Engineer: A glutamine sits in a short loop between two helices of the bacterial cell division protein ZapA, and the starting antibody Fv is modelled with its CDR-H3 hydrogen-bonded to it.

The target is: MKGVNVEIMGQTLIVASDADDEWVKSVAETVDDRIRQLRESGQTVSSINLAILAALNFADELERLKKQHQELLERIAAINSRLGAAIDG

The starting Fv is: VH: EVQLLESGGGLVQPGGSLRLSCAASGFTFSDYGFSWVRQAPGKGLEWVSSIELTDGITYYADSVKGRFTISRDNSKNTLYLQMNSLRAEDTAVYYCARSGSIGNFSISGMDVWGQGTTVTVSS VL: QAVLTQPASLSASPGASASLTCTLRSGISVGDNWIYWYQQKPGSPPQYLLRYDSDSLKQQGSGVPSRFSGSKDASANAGILLISGLQSEDEADYYCMIGLLFGRVFGGGTKLTVL

Computed backbone of the complex, before any changes:
């Protein structure tokens, strides 16, 4: 396990990970970009509140993506069922 | 021209109900969050409730929690405030206001305000 | 203790400057908050003036004259609205506001009289 240097909110962090260095840096940049957007849009300038808002918004987006993914899987299953029925007929 | 127009105010008895509407025009309604802010006669501004971009994520001042419900209909470009169990201290001019949002969890201020609608709660 | 405290009134002469303060409650740092400012004239809705965090991070409302500006006094834990070159139409109520997690809070307002 090795340390990867990333920068979030102007702070250098060492992230211990077995993941690819570029993946870790990309995830950190995604978080840092969101925090900067929240700060600059007039939300808050408190580090704790920025982190909380970023986490809440990421969790919301994740849950929405999970729902969309499940809906897509269900649509694919329905299409496959209709195709199976047509071929057999 | 960005516009917000409230309606639905009136005189109501304590314990009664009222539904306020806020019609929006001149911008993409679904890109914004909204708030209701009230002002009692001769008093200052009091934030009442906010709704963000989607799915009914809503916030309420403690003074109205459980009695008021904010909602939006993006297909009609309209914001609503359902007010139940009204009390004399709810008497105020109610403003709707637009806020910028970068997601469903937002605390930014308001940049566009409506003209207000008056609610009077009196025996 | 109120979250935001504003003086109830302030008077200043035409052409002078007015400095309107918005003091945050102990435990809430002015350095951690965007300070929003609103103007309200009698019989009219509030209008957005500006928001301020620092000289490099601020926003003027659309059409708001540059003689309106924001600042912070960290030692007083206060946001400040500065109005320079006061004009008679600046006579109004002024409110500050901050966002807190899951809500917004207004100050009590300052009535500015220009005489």
């Amino acid at each position: 396990m090795k340390g990867v240097n990333v920068e979030i909110m102007g702070q250098t962090l060492i992230v211990a990970s077995d993941a690819d260095d570029e993946w870790v840096k990309s995830v950190a940049e995604t978080v840092d970009d969101r925090i900067r957007q929240l700060r600059e849009s007039g939300q808050t300038v408190s580090s704790i509140n920025l982190a909380i808002l970023a986490a809440l918004n990421f969790a919301d987006e994740l849950e929405r993506l999970k729902k969309q993914h499940q809906e897509l899987l269900e649509r694919i299953a329905a299409i496959n069922s209709r195709l199976g029925a047509a071929i057999d007929g | 021209e960005v516009q917000l127009l409230e309606s639905g105010g009136g005189l109501v008895q304590p314990g009664g109900s009222l539904r306020l509407s806020c019609a929006a025009s001149g911008f993409t309604f679904s890109d914004y969050g909204f708030s209701w802010v009230r002002q009692a006669p001769g008093k200052g501004l009091e934030w009442v409730s906010s709704i963000e971009l989607t799915d009914g994520i809503t916030y309420y001042a403690d003074s109205v929690k459980g009695r008021f419900t904010i909602s939006r209909d993006n297909s009609k470009n309209t914001l609503y405030l359902q007010m139940n169990s009204l009390r004399a201290e709810d008497t105020a001019v109610y403003y709707c206001a637009r806020s910028g949002s970068i997601g469903n969890f937002s605390i930014s201020g308001m940049d566009v305000w409506g003209q207000g609608t008056t609610v009077t709660v009196s025996s | 203790q109120a979250v935001l405290t504003q003086p109830a009134s302030l008077s200043a002469s035409p052409g002078a400057s007015a400095s309107l303060t918005c003091t945050l409650r102990s435990g809430i740092s002015v350095g951690d908050n965007w300070i929003y400012w609103y103007q309200q004239k009698p019989g009219s809705p509030p209008q957005y003036l500006l928001r301020y965090d620092s000289d490099s991070l601020k926003q003027q409302g659309s059409g708001v004259p540059s003689r309106f500006s924001g600042s912070k006094d960290a030692s007083a834990n206060a946001g400040i609205l500065l109005i320079s070159g006061l004009q008679s139409e600046d006579e109004a109520d002024y409110y500050c506001m901050i966002g807190l997690l899951f809500g917004r809070v207004f100050g009590g307002g300052t009535k500015l009289t220009v005489l």

Analyst: That is Gln43. Target residues take no prefix, H: and L: mark the heavy and light chains, and numbering is sequential along each chain. The structures and binding effects are plausible, but all are computed rather than measured.

Engineer: What do L:W34Y and L:L101M do together?

Analyst: L:Trp34 in CDR-L1 hydrogen-bonds to the Arg39 backbone and lies against Gly42, Thr44 and Val45. L:Leu101 in CDR-L3 rests on Asn49, Ile52 and Leu53. Predicted affinity is about unchanged, so the start remains the parent. Tyrosine reproduces the tryptophan's contacts, suggesting that either ring suits the loop. Methionine keeps only Leu53, and a salt bridge from L:Asp53 to Arg39 disappears.

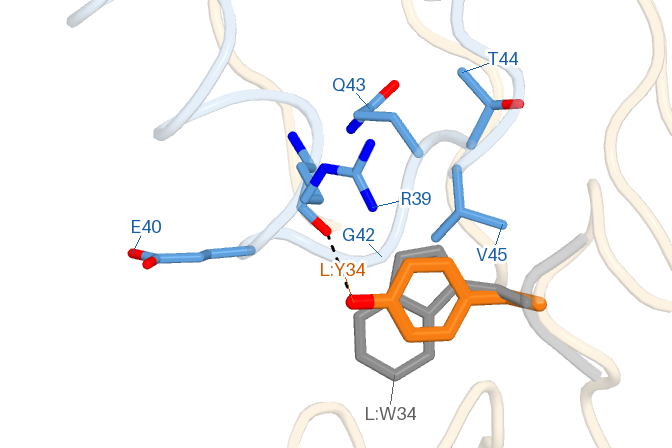
L:W34Y is shown beside Arg39 through Val45, with the old side chain gray, the new one orange and the target blue. Dashes in these pictures mark polar contacts in a single prediction; the text follows the consensus of the predictions, so the two can differ.

Engineer: And H:I57E?

Analyst: This CDR-H2 isoleucine grazes Asp60 and Arg64. Computed binding goes down, and the design has no reliable pose. Repulsion from Asp60 may outweigh any attraction to Arg64.

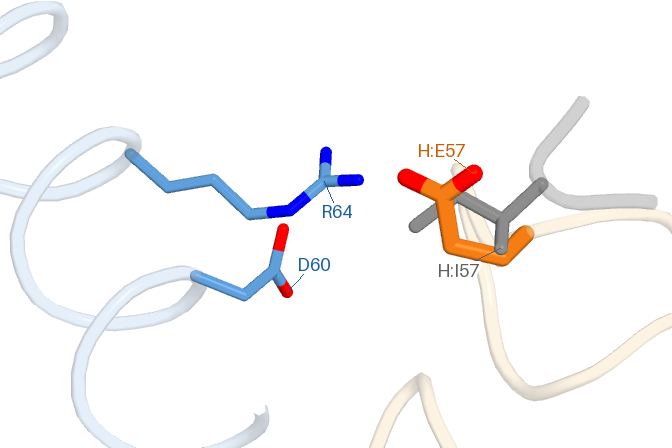
H:I57E is shown with Asp60 and Arg64.

Engineer: What about H:I107L with L:L101M?

Analyst: H:Ile107 in CDR-H3 touches Gln43 and Leu53 and bonds to Gln43 through its backbone, while L:Leu101 covers Asn49, Ile52 and Leu53. Predicted affinity rises, and this becomes the parent. H:Leu107 keeps only the backbone bond. L:Met101 retains the helix contacts and adds its own backbone bond to Gln43. H:Ser108 now meets Gly42, and H:Ser106 releases Gln43. Since methionine brings no gain alongside L:W34Y, the benefit may come from H:Leu107 or from the pairing.

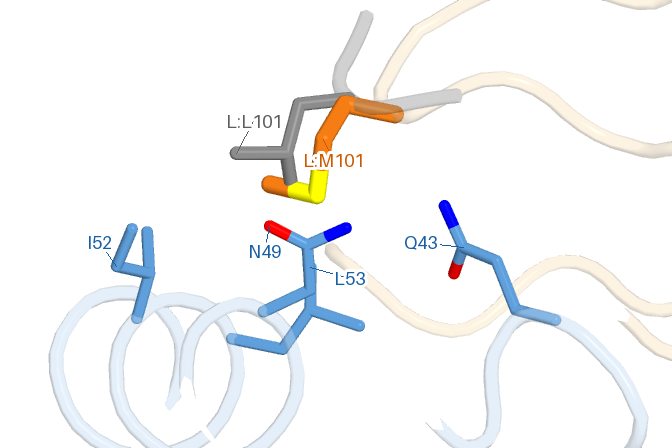
L:L101M appears with Gln43, Asn49, Ile52 and Leu53.

Engineer: How does H:G103L fare?

Analyst: The CDR-H3 glycine only brushes Asn57. Predicted affinity falls sharply, with no dependable pose. The loop probably lacks room for leucine or needs glycine's backbone freedom.

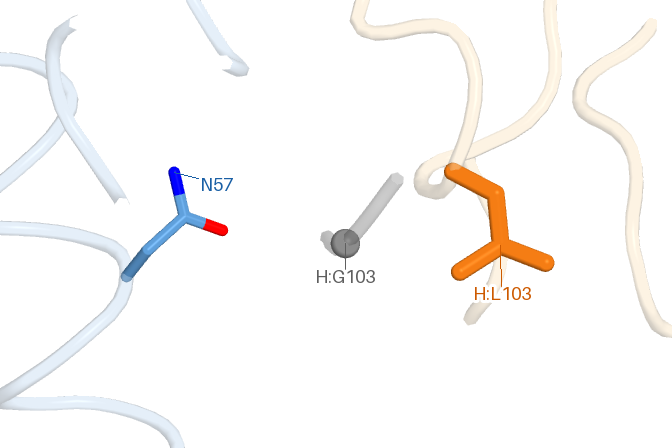
H:G103L is laid onto the parent's pose near Asn57.

Engineer: And nearby, H:F105I?

Analyst: H:Phe105 lies across Leu56, Asn57 and Asp60, with a backbone hydrogen bond to Asn57. Computed binding goes far down, and the complex cannot be placed with confidence. Isoleucine is also hydrophobic, but its short, branched shape probably cannot cover the helix as a flat ring does.

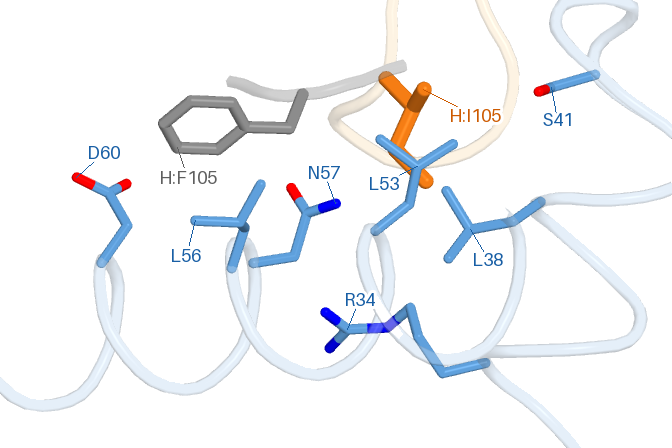
H:F105I is overlaid on the parent's pose, with target residues including Leu53, Leu56, Asn57 and Asp60.

Engineer: What comes of H:L53P, L:D53L and L:M101L?

Analyst: H:Leu53 in CDR-H2 has no lasting target contact, L:Asp53 in CDR-L2 touches Val45, and L:Met101 spans Gln43, Asn49, Ile52 and Leu53. There is a large fall in predicted affinity and no trustworthy pose. Proline might distort CDR-H2, but these edits cannot be separated.

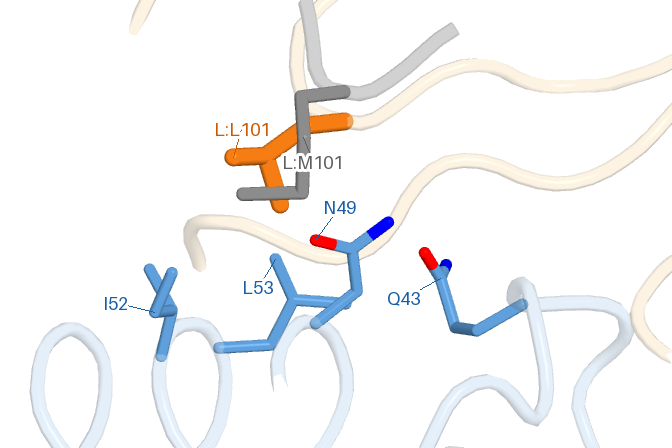
L:M101L is drawn with Gln43, Asn49, Ile52 and Leu53.

Engineer: How about H:F105W with L:M101Q?

Analyst: Both old residues lie on the helix after the target's loop, phenylalanine around Leu56 and methionine around Ile52 and Leu53. Computed binding goes down steeply, leaving the pose unresolved. Tryptophan may be too bulky, or glutamine too polar for that hydrophobic patch.

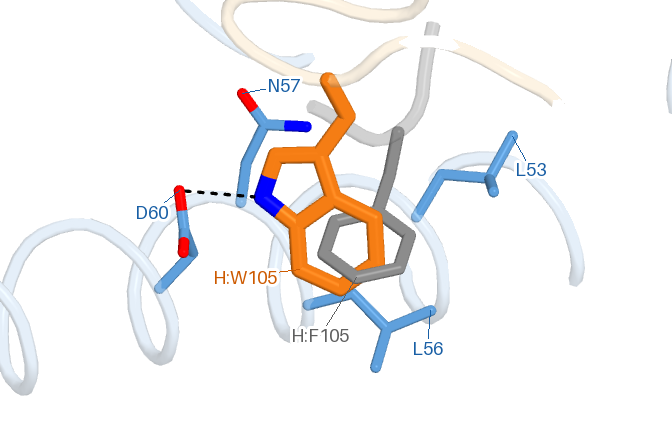
H:F105W is shown beside Leu53, Leu56, Asn57 and Asp60.

Engineer: And H:L107F with L:W34M?

Analyst: H:Leu107 makes a backbone bond to Gln43. L:Trp34 bonds to the Arg39 backbone and contacts Glu40, Gly42, Thr44 and Val45. Predicted affinity falls a long way, and no credible pose emerges. Methionine has neither a ring nor a side-chain hydrogen-bond donor, which may matter, though crowding by phenylalanine is also possible.

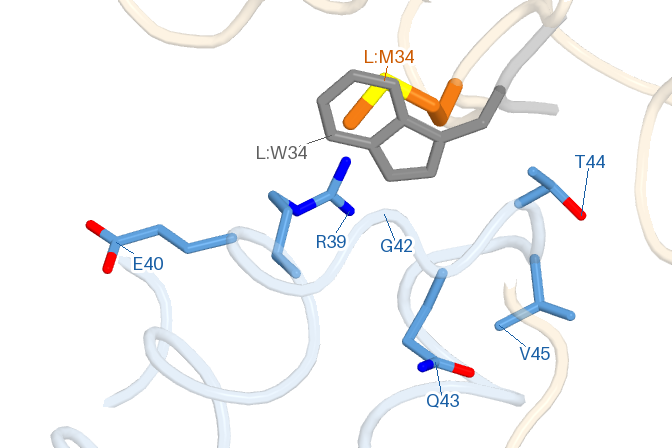
L:W34M appears alongside Arg39 through Val45.

Engineer: What does H:S108H do?

Analyst: This CDR-H3 serine sits against Gly42. Computed binding goes down heavily, without a reliable pose. An imidazole ring is probably too large so close to the target backbone.

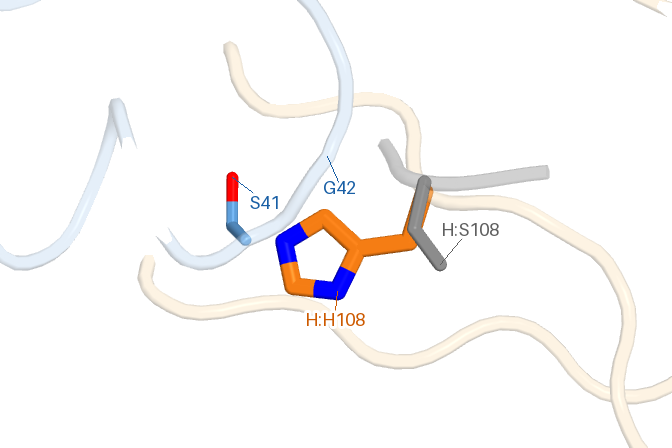
H:S108H is drawn with Ser41 and Gly42.

Engineer: What about H:E52S, L:N33W and L:W34Y?

Analyst: H:Glu52 in CDR-H2 makes no persistent contact, L:Asn33 in CDR-L1 skims Val45, and L:Trp34 holds the Arg39 backbone and the loop. Computed binding goes up, making this the parent.

L:Trp33 lies on Gln43 and Thr44. L:Tyr34 keeps the Arg39 bond, touches Gly42, Gln43 and Val45, and pairs backbone to backbone with Gln43. New hydrogen bonds join H:Ser106 to Ser41, the L:Asp32 backbone to Thr44, and the L:Leu100 backbone to Gln43. Meanwhile H:Leu107 and L:Met101 lose their Gln43 bonds, and H:Ser108 eases off Gly42. A closer fit of CDR-L1 along the loop plausibly explains the gain, though no single edit can take the credit.

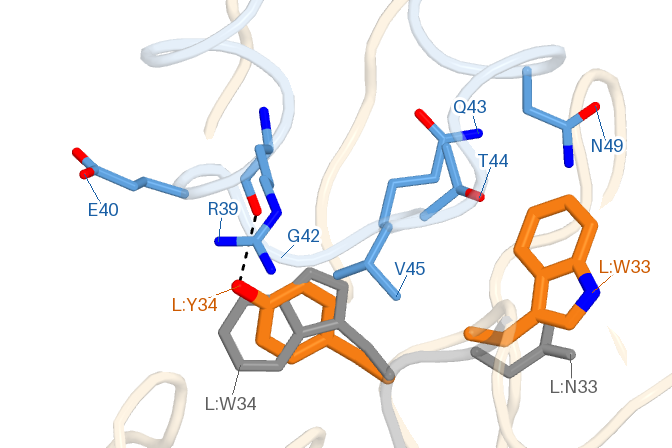
L:N33W and L:W34Y are shown with Arg39 through Val45 and Asn49.

Engineer: How do H:G109L, L:W33L and L:L57W fare?

Analyst: H:Gly109 in CDR-H3 just reaches Gly42, L:Trp33 covers Gln43 and Thr44, and L:Leu57 in CDR-L2 leans on Arg39. Predicted affinity falls greatly, and the pose is uncertain. Losing the ring over the loop could be responsible, as could added bulk at either other position.

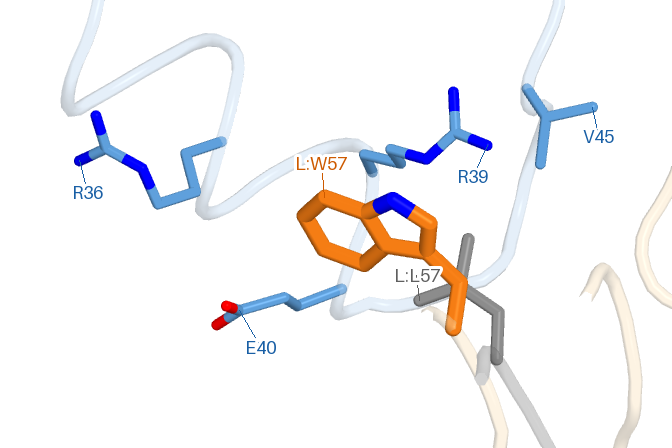
L:L57W appears with Arg36, Arg39, Glu40 and Val45.

Engineer: And L:D53A alone?

Analyst: In this parent, the aspartate touches Val45 and lacks its original salt bridge to Arg39. Predicted affinity rises, and the edit is carried forward. Alanine hardly reaches Val45, so new contacts do not explain the result. Removing an unpaired charge beside a hydrophobic residue may lower the cost of shedding water.

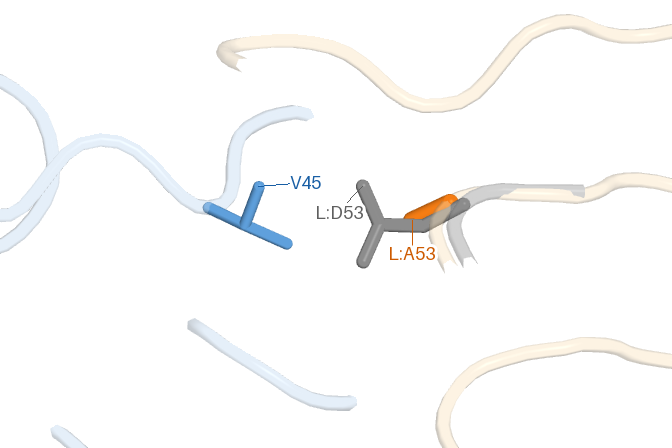
L:D53A is shown next to Val45.

Engineer: What happens with H:G109R and L:L57I?

Analyst: The glycine grazes Gly42, and the leucine rests on Arg39 and Glu40. Computed binding goes down. Arginine finds no stable partner, and isoleucine only brushes Arg39 and Val45. L:Tyr34 gains Thr44, but L:Arg51 loses Gly42. Looser packing at the helix end, or a disturbed CDR-H3, could account for it.

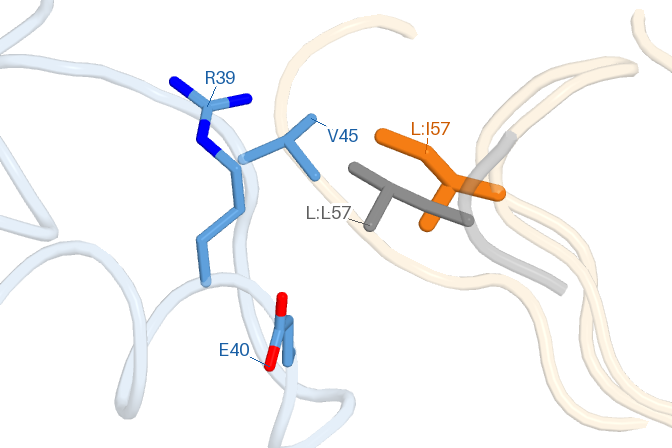
L:L57I is drawn with Arg39, Glu40 and Val45.

Engineer: What about L:Y34Q?

Analyst: The tyrosine bonds to the backbones of Arg39 and Gln43 and covers Gly42, Gln43 and Val45. With glutamine, predicted affinity falls. Only the Gly42 contact and the backbone pairing with Gln43 survive. The ring probably supplies both a broad surface and the reach to place a donor at Arg39.

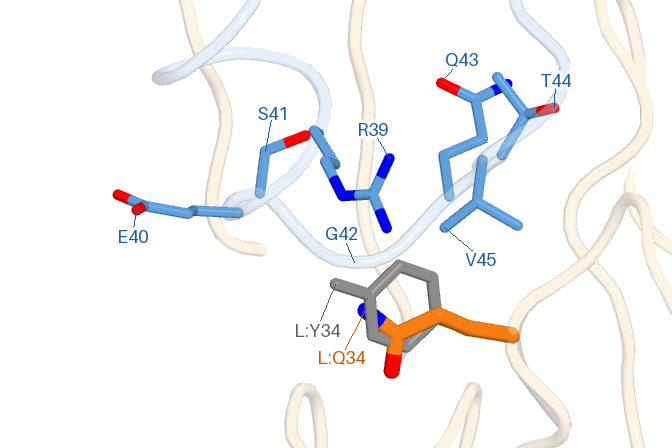
L:Y34Q appears beside Arg39 through Val45.

Engineer: And H:S106K, H:G109A and L:R51H?

Analyst: H:Ser106 hydrogen-bonds to Ser41, and H:Gly109 skims Gly42. L:Arg51, a framework residue, touches Gly42 and bonds to the backbones of Glu40 and Ser41. This design's computed binding goes down. Lysine touches Ser41 without the bond, while alanine and histidine make no lasting contact. H:Ile102 loses Leu38, although L:Tyr34 gains Thr44. Arginine suits the exposed carbonyls at a helix end, so its loss is a likely contributor, but it is not isolated.

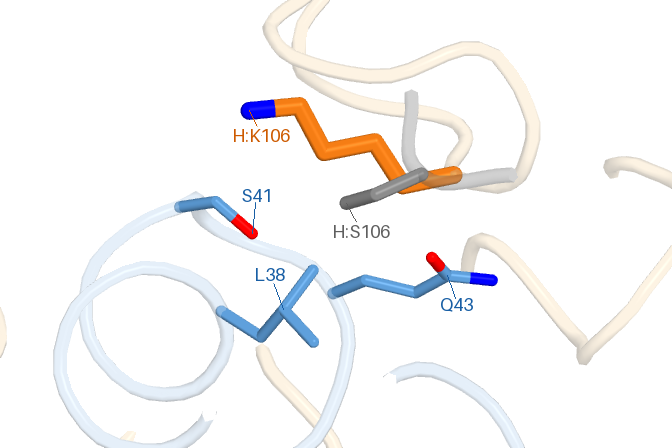
H:S106K is shown with Leu38, Ser41 and Gln43.

Engineer: What does H:S106G do by itself?

Analyst: It removes the hydroxyl group of the serine bonded to Ser41. Predicted affinity holds about level, and the parent stays. Glycine only grazes Gln43 and Leu53, suggesting that the lost bond is worth little, perhaps because water can replace it.

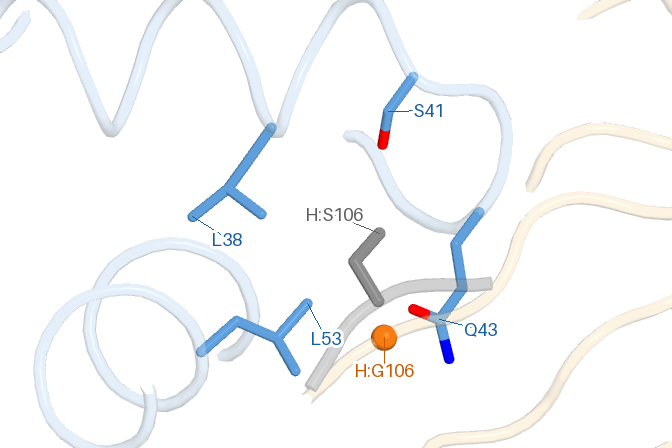
H:S106G is drawn with Leu38, Ser41, Gln43 and Leu53.

Engineer: How about H:S108Q, L:L57W and L:L100N?

Analyst: H:Ser108 lightly touches Ser41 and Gly42, L:Leu57 lies on Arg39 and Glu40, and L:Leu100 in CDR-L3 has a backbone bond to Gln43. Predicted affinity falls steeply. Glutamine contacts Ser41 and bonds to its backbone, tryptophan keeps the leucine's partners, and asparagine touches Gln43 without the bond. L:Trp33 loses Thr44, L:Tyr34 its backbone pairing with Gln43, and L:Arg51 its Ser41 bond. The larger side chains may push the target's loop out of register.

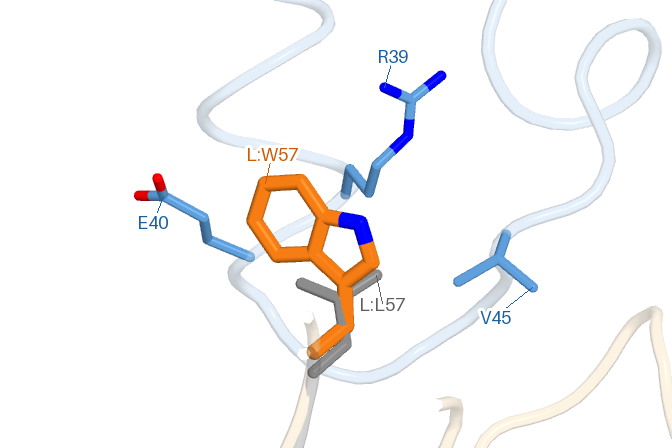
L:L57W appears with Arg39, Glu40 and Val45.

Engineer: Which design comes out best overall?

Analyst: The parent that emerges from L:D53A, which also carries H:E52S, H:I107L, L:N33W, L:W34Y and L:L101M. Its predicted affinity is far above the start's, and its modelled interface is moderately confident.

Its sequence is: VH: EVQLLESGGGLVQPGGSLRLSCAASGFTFSDYGFSWVRQAPGKGLEWVSSISLTDGITYYADSVKGRFTISRDNSKNTLYLQMNSLRAEDTAVYYCARSGSIGNFSLSGMDVWGQGTTVTVSS VL: QAVLTQPASLSASPGASASLTCTLRSGISVGDWYIYWYQQKPGSPPQYLLRYASDSLKQQGSGVPSRFSGSKDASANAGILLISGLQSEDEADYYCMIGLMFGRVFGGGTKLTVL

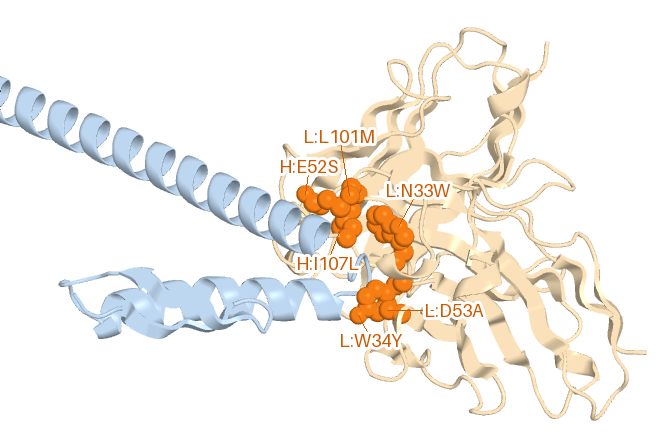
The final complex shows the target in pale blue, the binder in pale orange and the side chains that differ from the start as orange spheres.

Engineer: So what does this target want from a binder?

Analyst: Along Arg39 to Ser46, the predictions favor hydrogen bonds to the target backbone under aromatic cover. That means a ring with a donor at L:34, backbone bonds from L:Asp32, L:Tyr34 and L:Leu100, and side-chain donors at L:Tyr36 and L:Arg51. L:Trp33 and L:Leu57 probably help, though neither is changed alone, and small, neutral alanine is preferred to an unpaired aspartate at L:53.

On the helices, they favor fitted hydrophobic side chains: H:Ile102 by Leu38, L:Met101 on Ile52 and Leu53, and H:Phe105 and L:Phe102 on Leu56. H:Asn104 and H:Thr54 supply polar partners for Asn57, Asp60 and Arg64.

They disfavor bulk at H:103 and H:108, and possibly at H:109, as well as glutamate at H:57 and loss of the ring at H:105 or L:34.